Engineer: The target is a ketosteroid isomerase-like protein from Pseudomonadota: MSKPGQPFAEIASAPASGDDAAATRRGAMDPTHEHLRRVADALIAATNAFAVEQVLGFFAHDAVIDDPSTGHRFDGHAGIRRYVEQYFVGYQTVTRFLSMQRTGPQRARVRVDFTGDFGHEIGNLDITVNAQGLIARLDADLE

The starting design is an 82-residue minibinder: SVREFVLHAIRMFKRSVRKNHPNATKEEITAMYEDMYGRLTGNLTGFIRQTEGLNDEEEQAVKEEIKQVLDDGKDETIEDLL

Predicted complex (target, then binder):
């Protein structure tokens, strides 16, 4: 099922053309904002490629994924592997970036479109990175 | 477990139908469930075979377990969406 009118446009990226001061105020020049956006983009690309080992590389070794829809929490790389294998590879889930909003100094809420064997859902990925820029925590939820 | 995973897929299916197809008829919901049934049994079985190195008999057993959970949940799921 096709989803209408949801362009995957990078608004927060640093475009080659010079941006005005308004783009700077929206965090386009903020290194942490740019890192969070790159992490979100890379994570989505890796899950869409079903590249499980690549996905793990974005996470700290003691990271946690919490997805209430599963009834479980997934601890460390072993838990995160299980989560990605089951709910992305197993369902053939395709994810599209919709938007990102900063929710804290090292956190962002990424709104996404999920389509998989179960159907279609809009969800949110709340991503928290650590000092090394790795994902320390990801909270997934459906709207 | 395979059962837990398939039950999760059914919950996601119900949520998707309620949100995206609130006026679906029984026939339409049934067709969507059968479509999920076919996709899930193929994709999940193939994934598990590859990752666990299953032989043909083991693969068939996994496929039958997936089908059993989907068969058992079908009538209730459709009724819940009506």
């Amino acid at each position: 099922m096709s989803k209408p009118g949801q362009p995957f446009a990078e608004i927060a990226s640093a475009p080659a053309s010079g941006d005005d001061a308004a783009a700077t105020r929206r965090g386009a020049m903020d290194p942490t904002h740019e890192h969070l956006r790159r992490v979100a983009d890379a994570l989505i690309a890796a899950t869409n490629a079903f590249a499980v080992e690549q996905v793990l590389g974005f996470f700290a070794h003691d990271a946690v994924i919490d997805d209430p829809s599963t009834g479980h929490r997934f601890d460390g790389h072993a838990g995160i592997r299980r989560y990605v294998e089951q709910y992305f590879v197993g369902y053939q889930t395709v994810t599209r970036f919709l938007s990102m909003q900063r929710t804290g100094p090292q956190r962002a809420r990424v709104r996404v479109d999920f389509t998989g064997d179960f159907g279609h859902e809009i969800g949110n990925l709340d991503i928290t990175v650590n000092a090394q820029g790795l994902i320390a925590r990801l909270d997934a939820d459906l709207e | 477990s395979v059962r837990e995973f398939v039950l999760h897929a059914i919950r996601m299916f119900k949520r998707s139908v309620r949100k995206n197809h609130p006026n679906a008829t029984k026939e339409e919901i049934t067709a969507m469930y059968e479509d999920m049934y076919g996709r899930l049994t193929g994709n999940l079985t193939g994934f598990i075979r590859q990752t666990e190195g299953l032989n043909d008999e083991e693969e068939q057993a996994v496929k039958e377990e997936i089908k059993q959970v989907l068969d058992d949940g079908k009538d209730e799921t459709i009724e819940d969406l009506l």

How does it sit?

Analyst: Two helices make contact. The first runs from target S69, Y87 and Y91 past F118 to H120 and E121. The second lies against target F118, D117 and the stretch from E85 to Q92. All structures and binding effects here are computed estimates, untested by experiment. Each mutation is made on the template, the best design so far.

Engineer: Binder F47 rests against target E85, V89 and G90. Does F47W leave binding intact?

Analyst: Yes, predicted binding is essentially untouched, and the template stays. Tryptophan keeps V89 and G90 but loses E85, while binder R39 loses its hydrogen bond and salt bridge to target D117. The larger ring seems to add nothing.

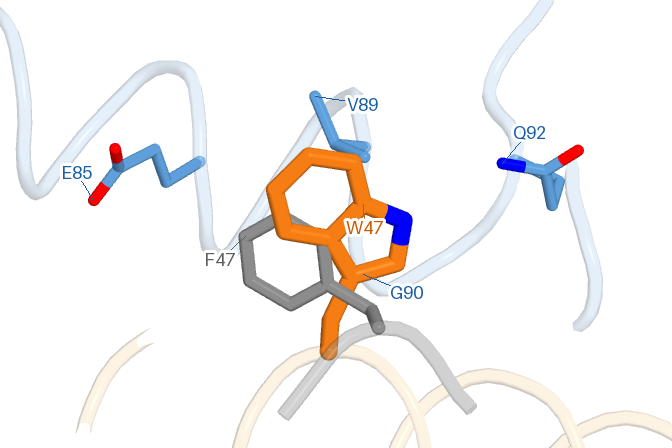
F47W with target E85, V89, G90 and Q92, showing the old side chain in gray, the new in orange and target residues in blue. The close-ups each come from a single predicted structure, whose polar contacts are dashed; a bond that most other predictions lack is treated as absent in the text.

Engineer: Binder M36, on the second helix, touches target F118. Is binding gained or reduced with M36N?

Analyst: Sharply reduced in the prediction, with no reliable placement of the binder. A short, polar asparagine is probably a poor partner for that aromatic ring.

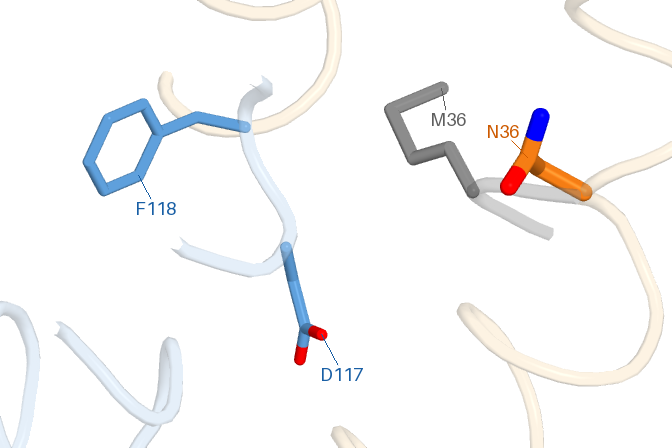
M36N beside target D117 and F118.

Engineer: Binder R15 forms a salt bridge with target E121 and hydrogen bonds to the backbone of L142 and E143. Does R15P raise, lower or preserve binding?

Analyst: It lowers predicted binding, and the bound arrangement is uncertain. Proline cannot supply those polar interactions and may also bend the first helix.

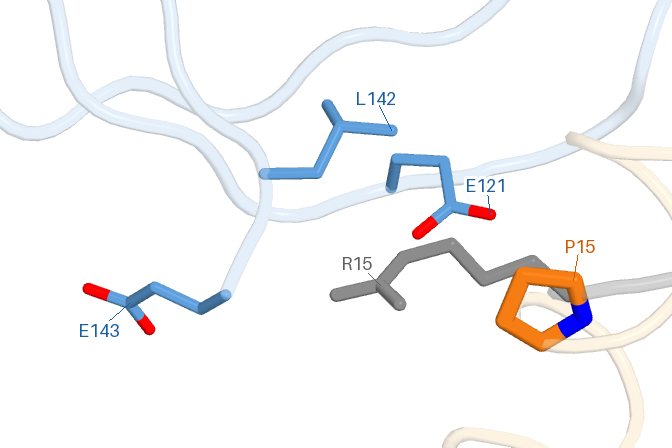
R15P with target E121, L142 and E143.

Engineer: Binder A9 sits against target Y91 and hydrogen bonds to it through the backbone. Does A9W reduce binding?

Analyst: Yes, the expected loss is large. No dependable complex emerges, plausibly because tryptophan cannot fit where the helix comes so close to Y91.

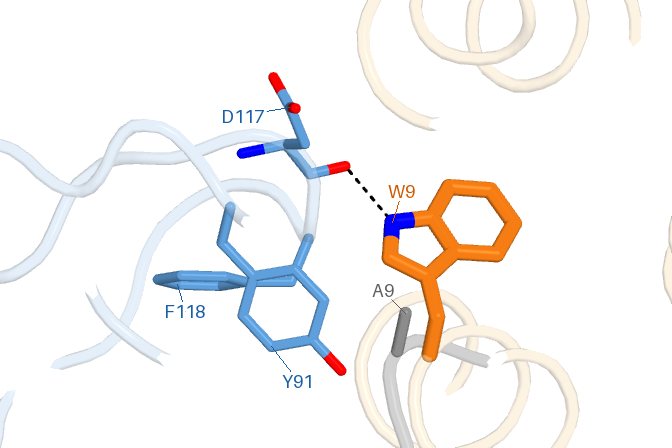
A9W with target Y91, D117 and F118.

Engineer: True or false: M36F, replacing the methionine against target F118, would cost some binding.

Analyst: False; the design gains predicted binding and becomes the template. F36 contacts both target D117 and F118, although binder F5 loses its packing against target Y87 and Y91. A nonpolar ring likely covers the F118 patch more fully.

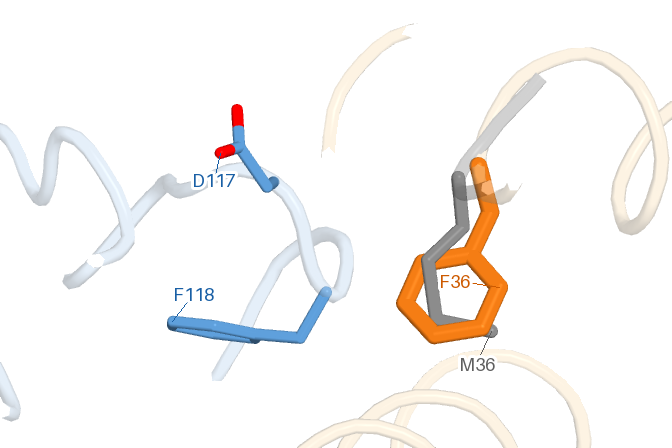
M36F beside target D117 and F118.

Engineer: Binder N20 hydrogen bonds to the backbone of target H120. Frankly, is N20L bad news for binding?

Analyst: Yes, modelled binding suffers. Leucine still touches H120, but that contact apparently cannot replace the amide's hydrogen bond.

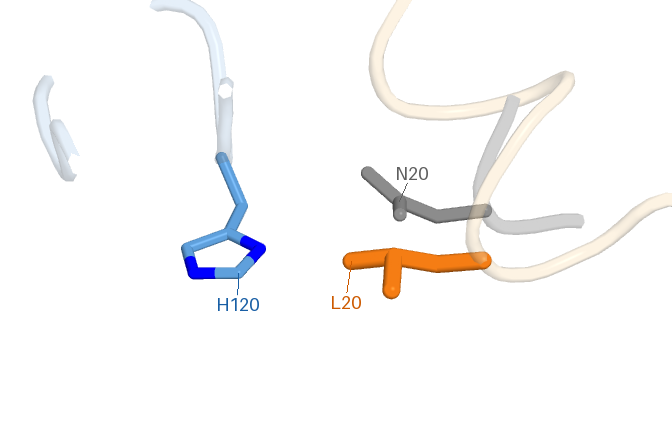
N20L beside target H120.

Engineer: Binder F5 now touches target Q86 and has a backbone hydrogen bond to Y91. Does F5L leave binding intact?

Analyst: Yes, and it greatly improves predicted binding, so L5 joins F36 in the template. Leucine keeps both contacts and adds target Y87. Binder L40 and L44 also gain contact with target D117 and G90, respectively. The smaller side chain may let both helices settle more snugly.

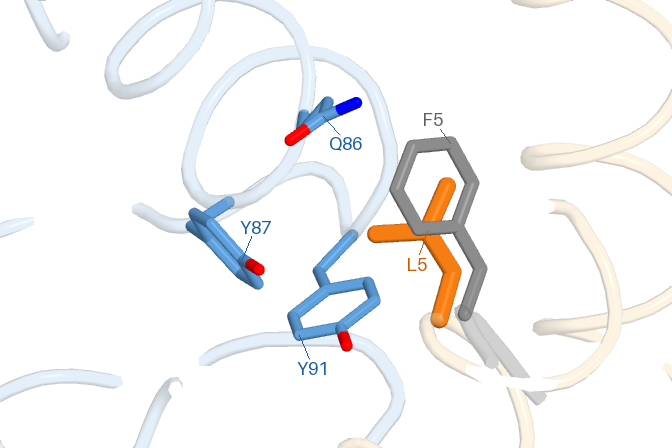
F5L with target Q86, Y87 and Y91.

Engineer: Binder F36 lies against target D117 and F118. Is binding gained or reduced with F36Y?

Analyst: Heavily reduced, by prediction, with no trustworthy bound structure. Tyrosine adds only a hydroxyl, which may be crowded or buried without a partner. Together with the asparagine result, that suggests a preference for nonpolar side chains here.

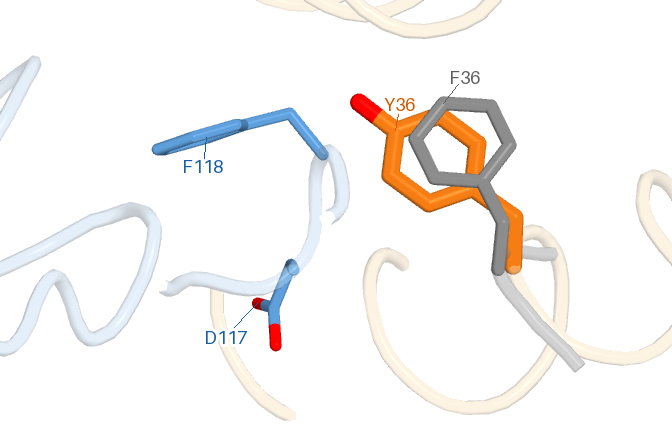
F36Y beside target D117 and F118.

Engineer: In this template, binder F47 contacts target E85, Q86, V89 and G90. Does F47W raise, lower or preserve binding here?

Analyst: It preserves computed binding and is not carried forward. Tryptophan covers the same residues, so its extra bulk again seems unused. Elsewhere, binder K19 loses its hydrogen bond to the backbone of target E143.

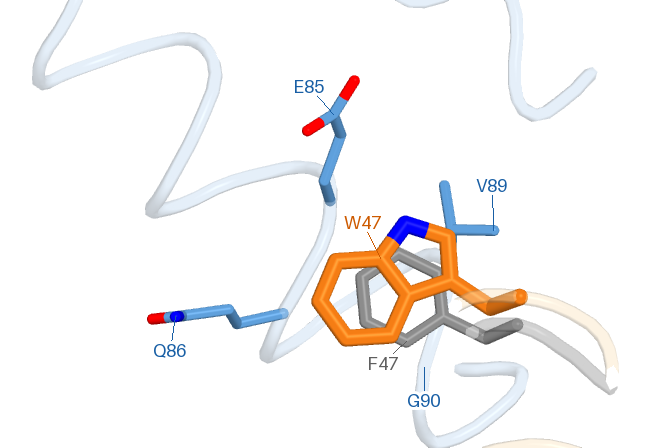
F47W with target E85, Q86, V89 and G90.

Engineer: Binder A9 has only a methyl group to set against target Y91. Does A9G reduce binding?

Analyst: Yes, predicted binding falls. Glycine keeps the backbone hydrogen bond but loses the packing. Binder L44 reaches target Y91, but binder R11 loses its bond to target S69, and binder L40 leaves target D117. Alanine probably fills a small space while supporting the helix better than glycine.

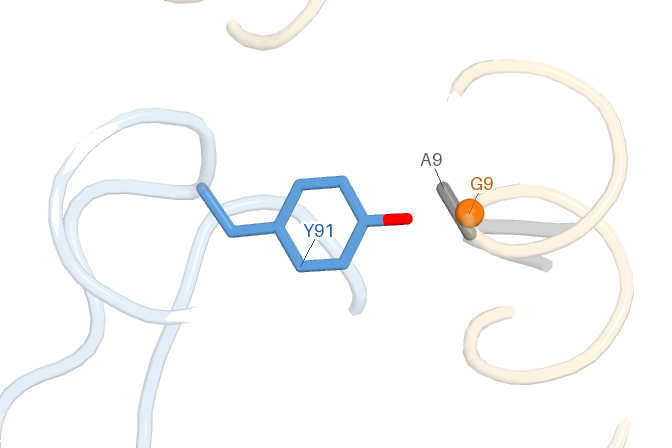
A9G beside target Y91.

Engineer: Binder L44 rests on target G90. True or false: L44Q would cost some binding.

Analyst: True, the predicted loss is large. Glutamine only grazes target Q92. Binder R49 picks up target V89, but binder N43 loses packing with target D117, and binder F47 with target E85 and Q86. Replacing a hydrophobic contact with a polar group seems to shift the second helix.

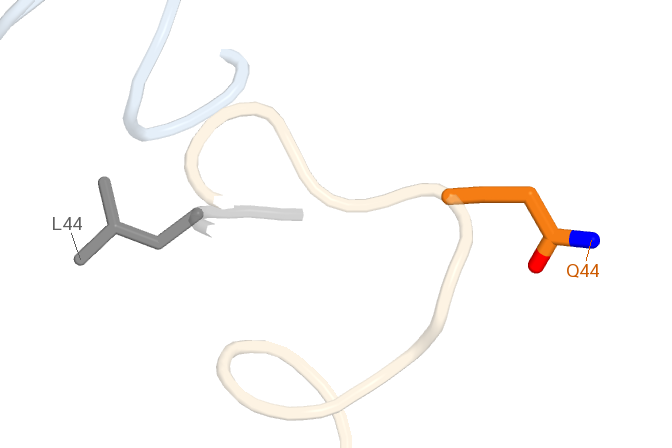
L44Q, with the old binder superimposed on the new pose.

Engineer: Binder R39 leans on target D117 and hydrogen bonds to its backbone. Is R39P bad news?

Analyst: Yes, binding is expected to suffer badly, and the binder has no clear placement. Proline removes the arginine's reach and likely distorts the second helix; the two effects cannot be separated here.

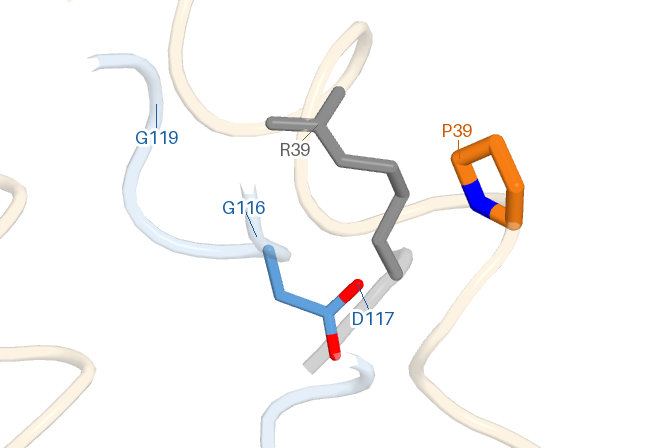
R39P superimposed on the earlier design's pose, with target G116, D117 and G119.

Engineer: Binder L40 touches target Y91 and D117. Does L40Y leave binding intact?

Analyst: No, it impairs modelled binding. Tyrosine keeps both partners, but binder L5 and K19 lose hydrogen bonds to target Y91 and E143, respectively, and binder L44 leaves target G90. The larger ring may nudge the surfaces apart.

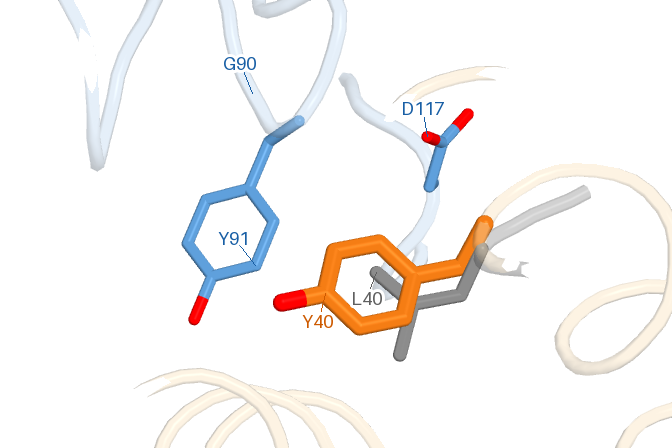
L40Y with target G90, Y91 and D117.

Engineer: Binder L5 fits against target Q86 and Y87, with a backbone hydrogen bond to Y91. Is binding gained or reduced with L5T?

Analyst: Reduced, in the prediction. Threonine keeps the bond and touches Y91, but loses Q86 and Y87. The bond from binder K19 to target E143 also goes. Threonine is probably too short and polar to stand in for leucine.

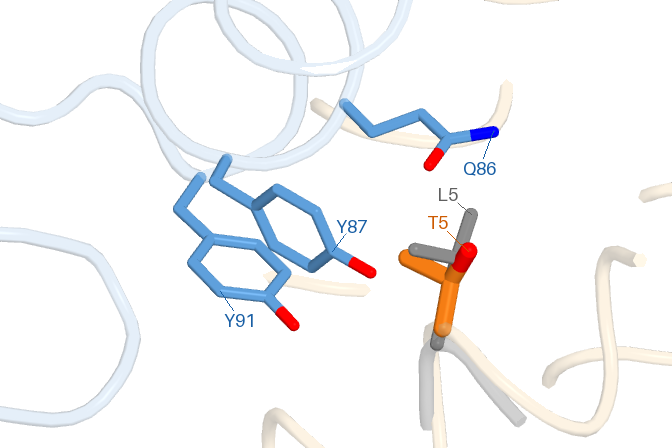
L5T with target Q86, Y87 and Y91.

Engineer: At that same leucine beside target Q86 and Y87, does L5P raise, lower or preserve binding?

Analyst: It lowers predicted binding greatly. Proline retains Q86 and the bond to target Y91 but loses Y87. Binder L44 leaves target G90, while binder E4 gains a hydrogen bond to target H72. Poorer packing and a strained helix may both contribute.

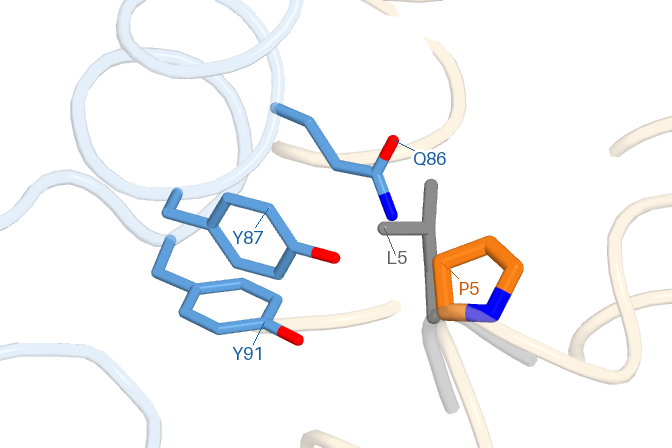
L5P with target Q86, Y87 and Y91.

Engineer: Binder F47 covers target E85, Q86, V89 and G90. Does F47R reduce binding?

Analyst: No, computed binding holds, and the template is unchanged. Arginine keeps those contacts and adds a hydrogen bond to the backbone of E85. Its long aliphatic stem presumably substitutes for the ring.

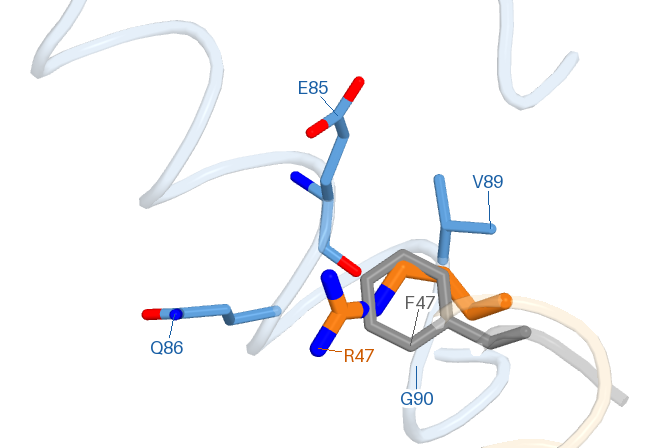
F47R with target E85, Q86, V89 and G90.

Engineer: True or false: F47M, replacing the ring on that same target patch, would cost some binding.

Analyst: False; predicted binding improves, and this design becomes the template. Methionine keeps the same partners. Binder E4 gains a hydrogen bond to target H72, binder L44 reaches target Y91, and binder T51 meets target E85, though binder N43 loses packing with target D117. A flexible, uncharged chain may let its neighbours fit better.

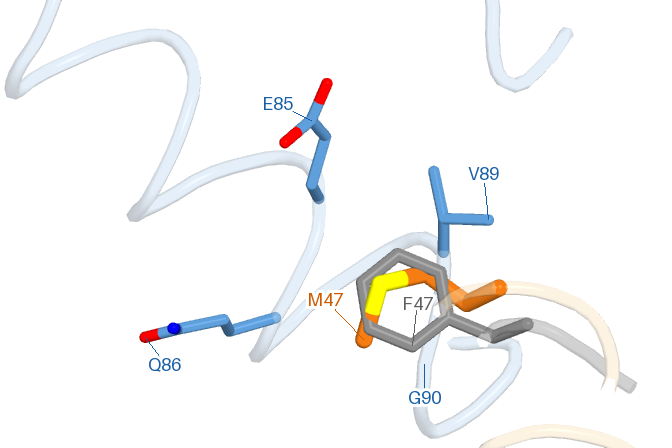
F47M with target E85, Q86, V89 and G90.

Engineer: Which design ranks best overall?

Analyst: F5L/M36F/F47M, which is predicted to bind far better than the start: SVRELVLHAIRMFKRSVRKNHPNATKEEITAMYEDFYGRLTGNLTGMIRQTEGLNDEEEQAVKEEIKQVLDDGKDETIEDLL

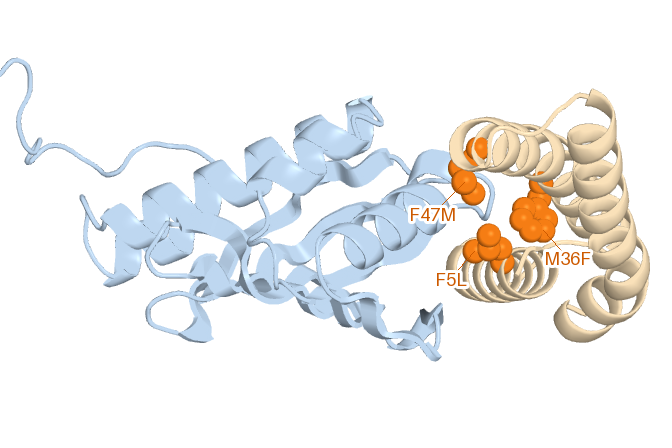
The whole final complex, with the target in pale blue, the binder in pale orange and the F5L/M36F/F47M side chains as orange spheres.

Engineer: What does this target want from a binder?

Analyst: The predictions favor two intact helices with closely fitted nonpolar side chains around target Y91 and F118. On the binder, that means leucine at 5 against target Q86 and Y87, a small alanine at 9 against Y91, phenylalanine at 36 against F118, and leucines at 40 and 44 beside Y91. Binder position 47 tolerates aromatic rings or arginine, but methionine does best among those tried.

They also favor keeping the polar residues: binder R15 pairing with target E121, and binder N20 bonding to the backbone of target H120. The evidence for binder R15 and R39 comes only from proline substitutions, so it may reflect helix shape. Binder H8, M12 and S16 also line the interface, but no mutation tests them.

The changes to avoid, by these predictions, are prolines in the contact helices, polar groups at 5, 36 or 44, leucine at 20, tyrosine at 40, and either glycine or a bulky ring at 9.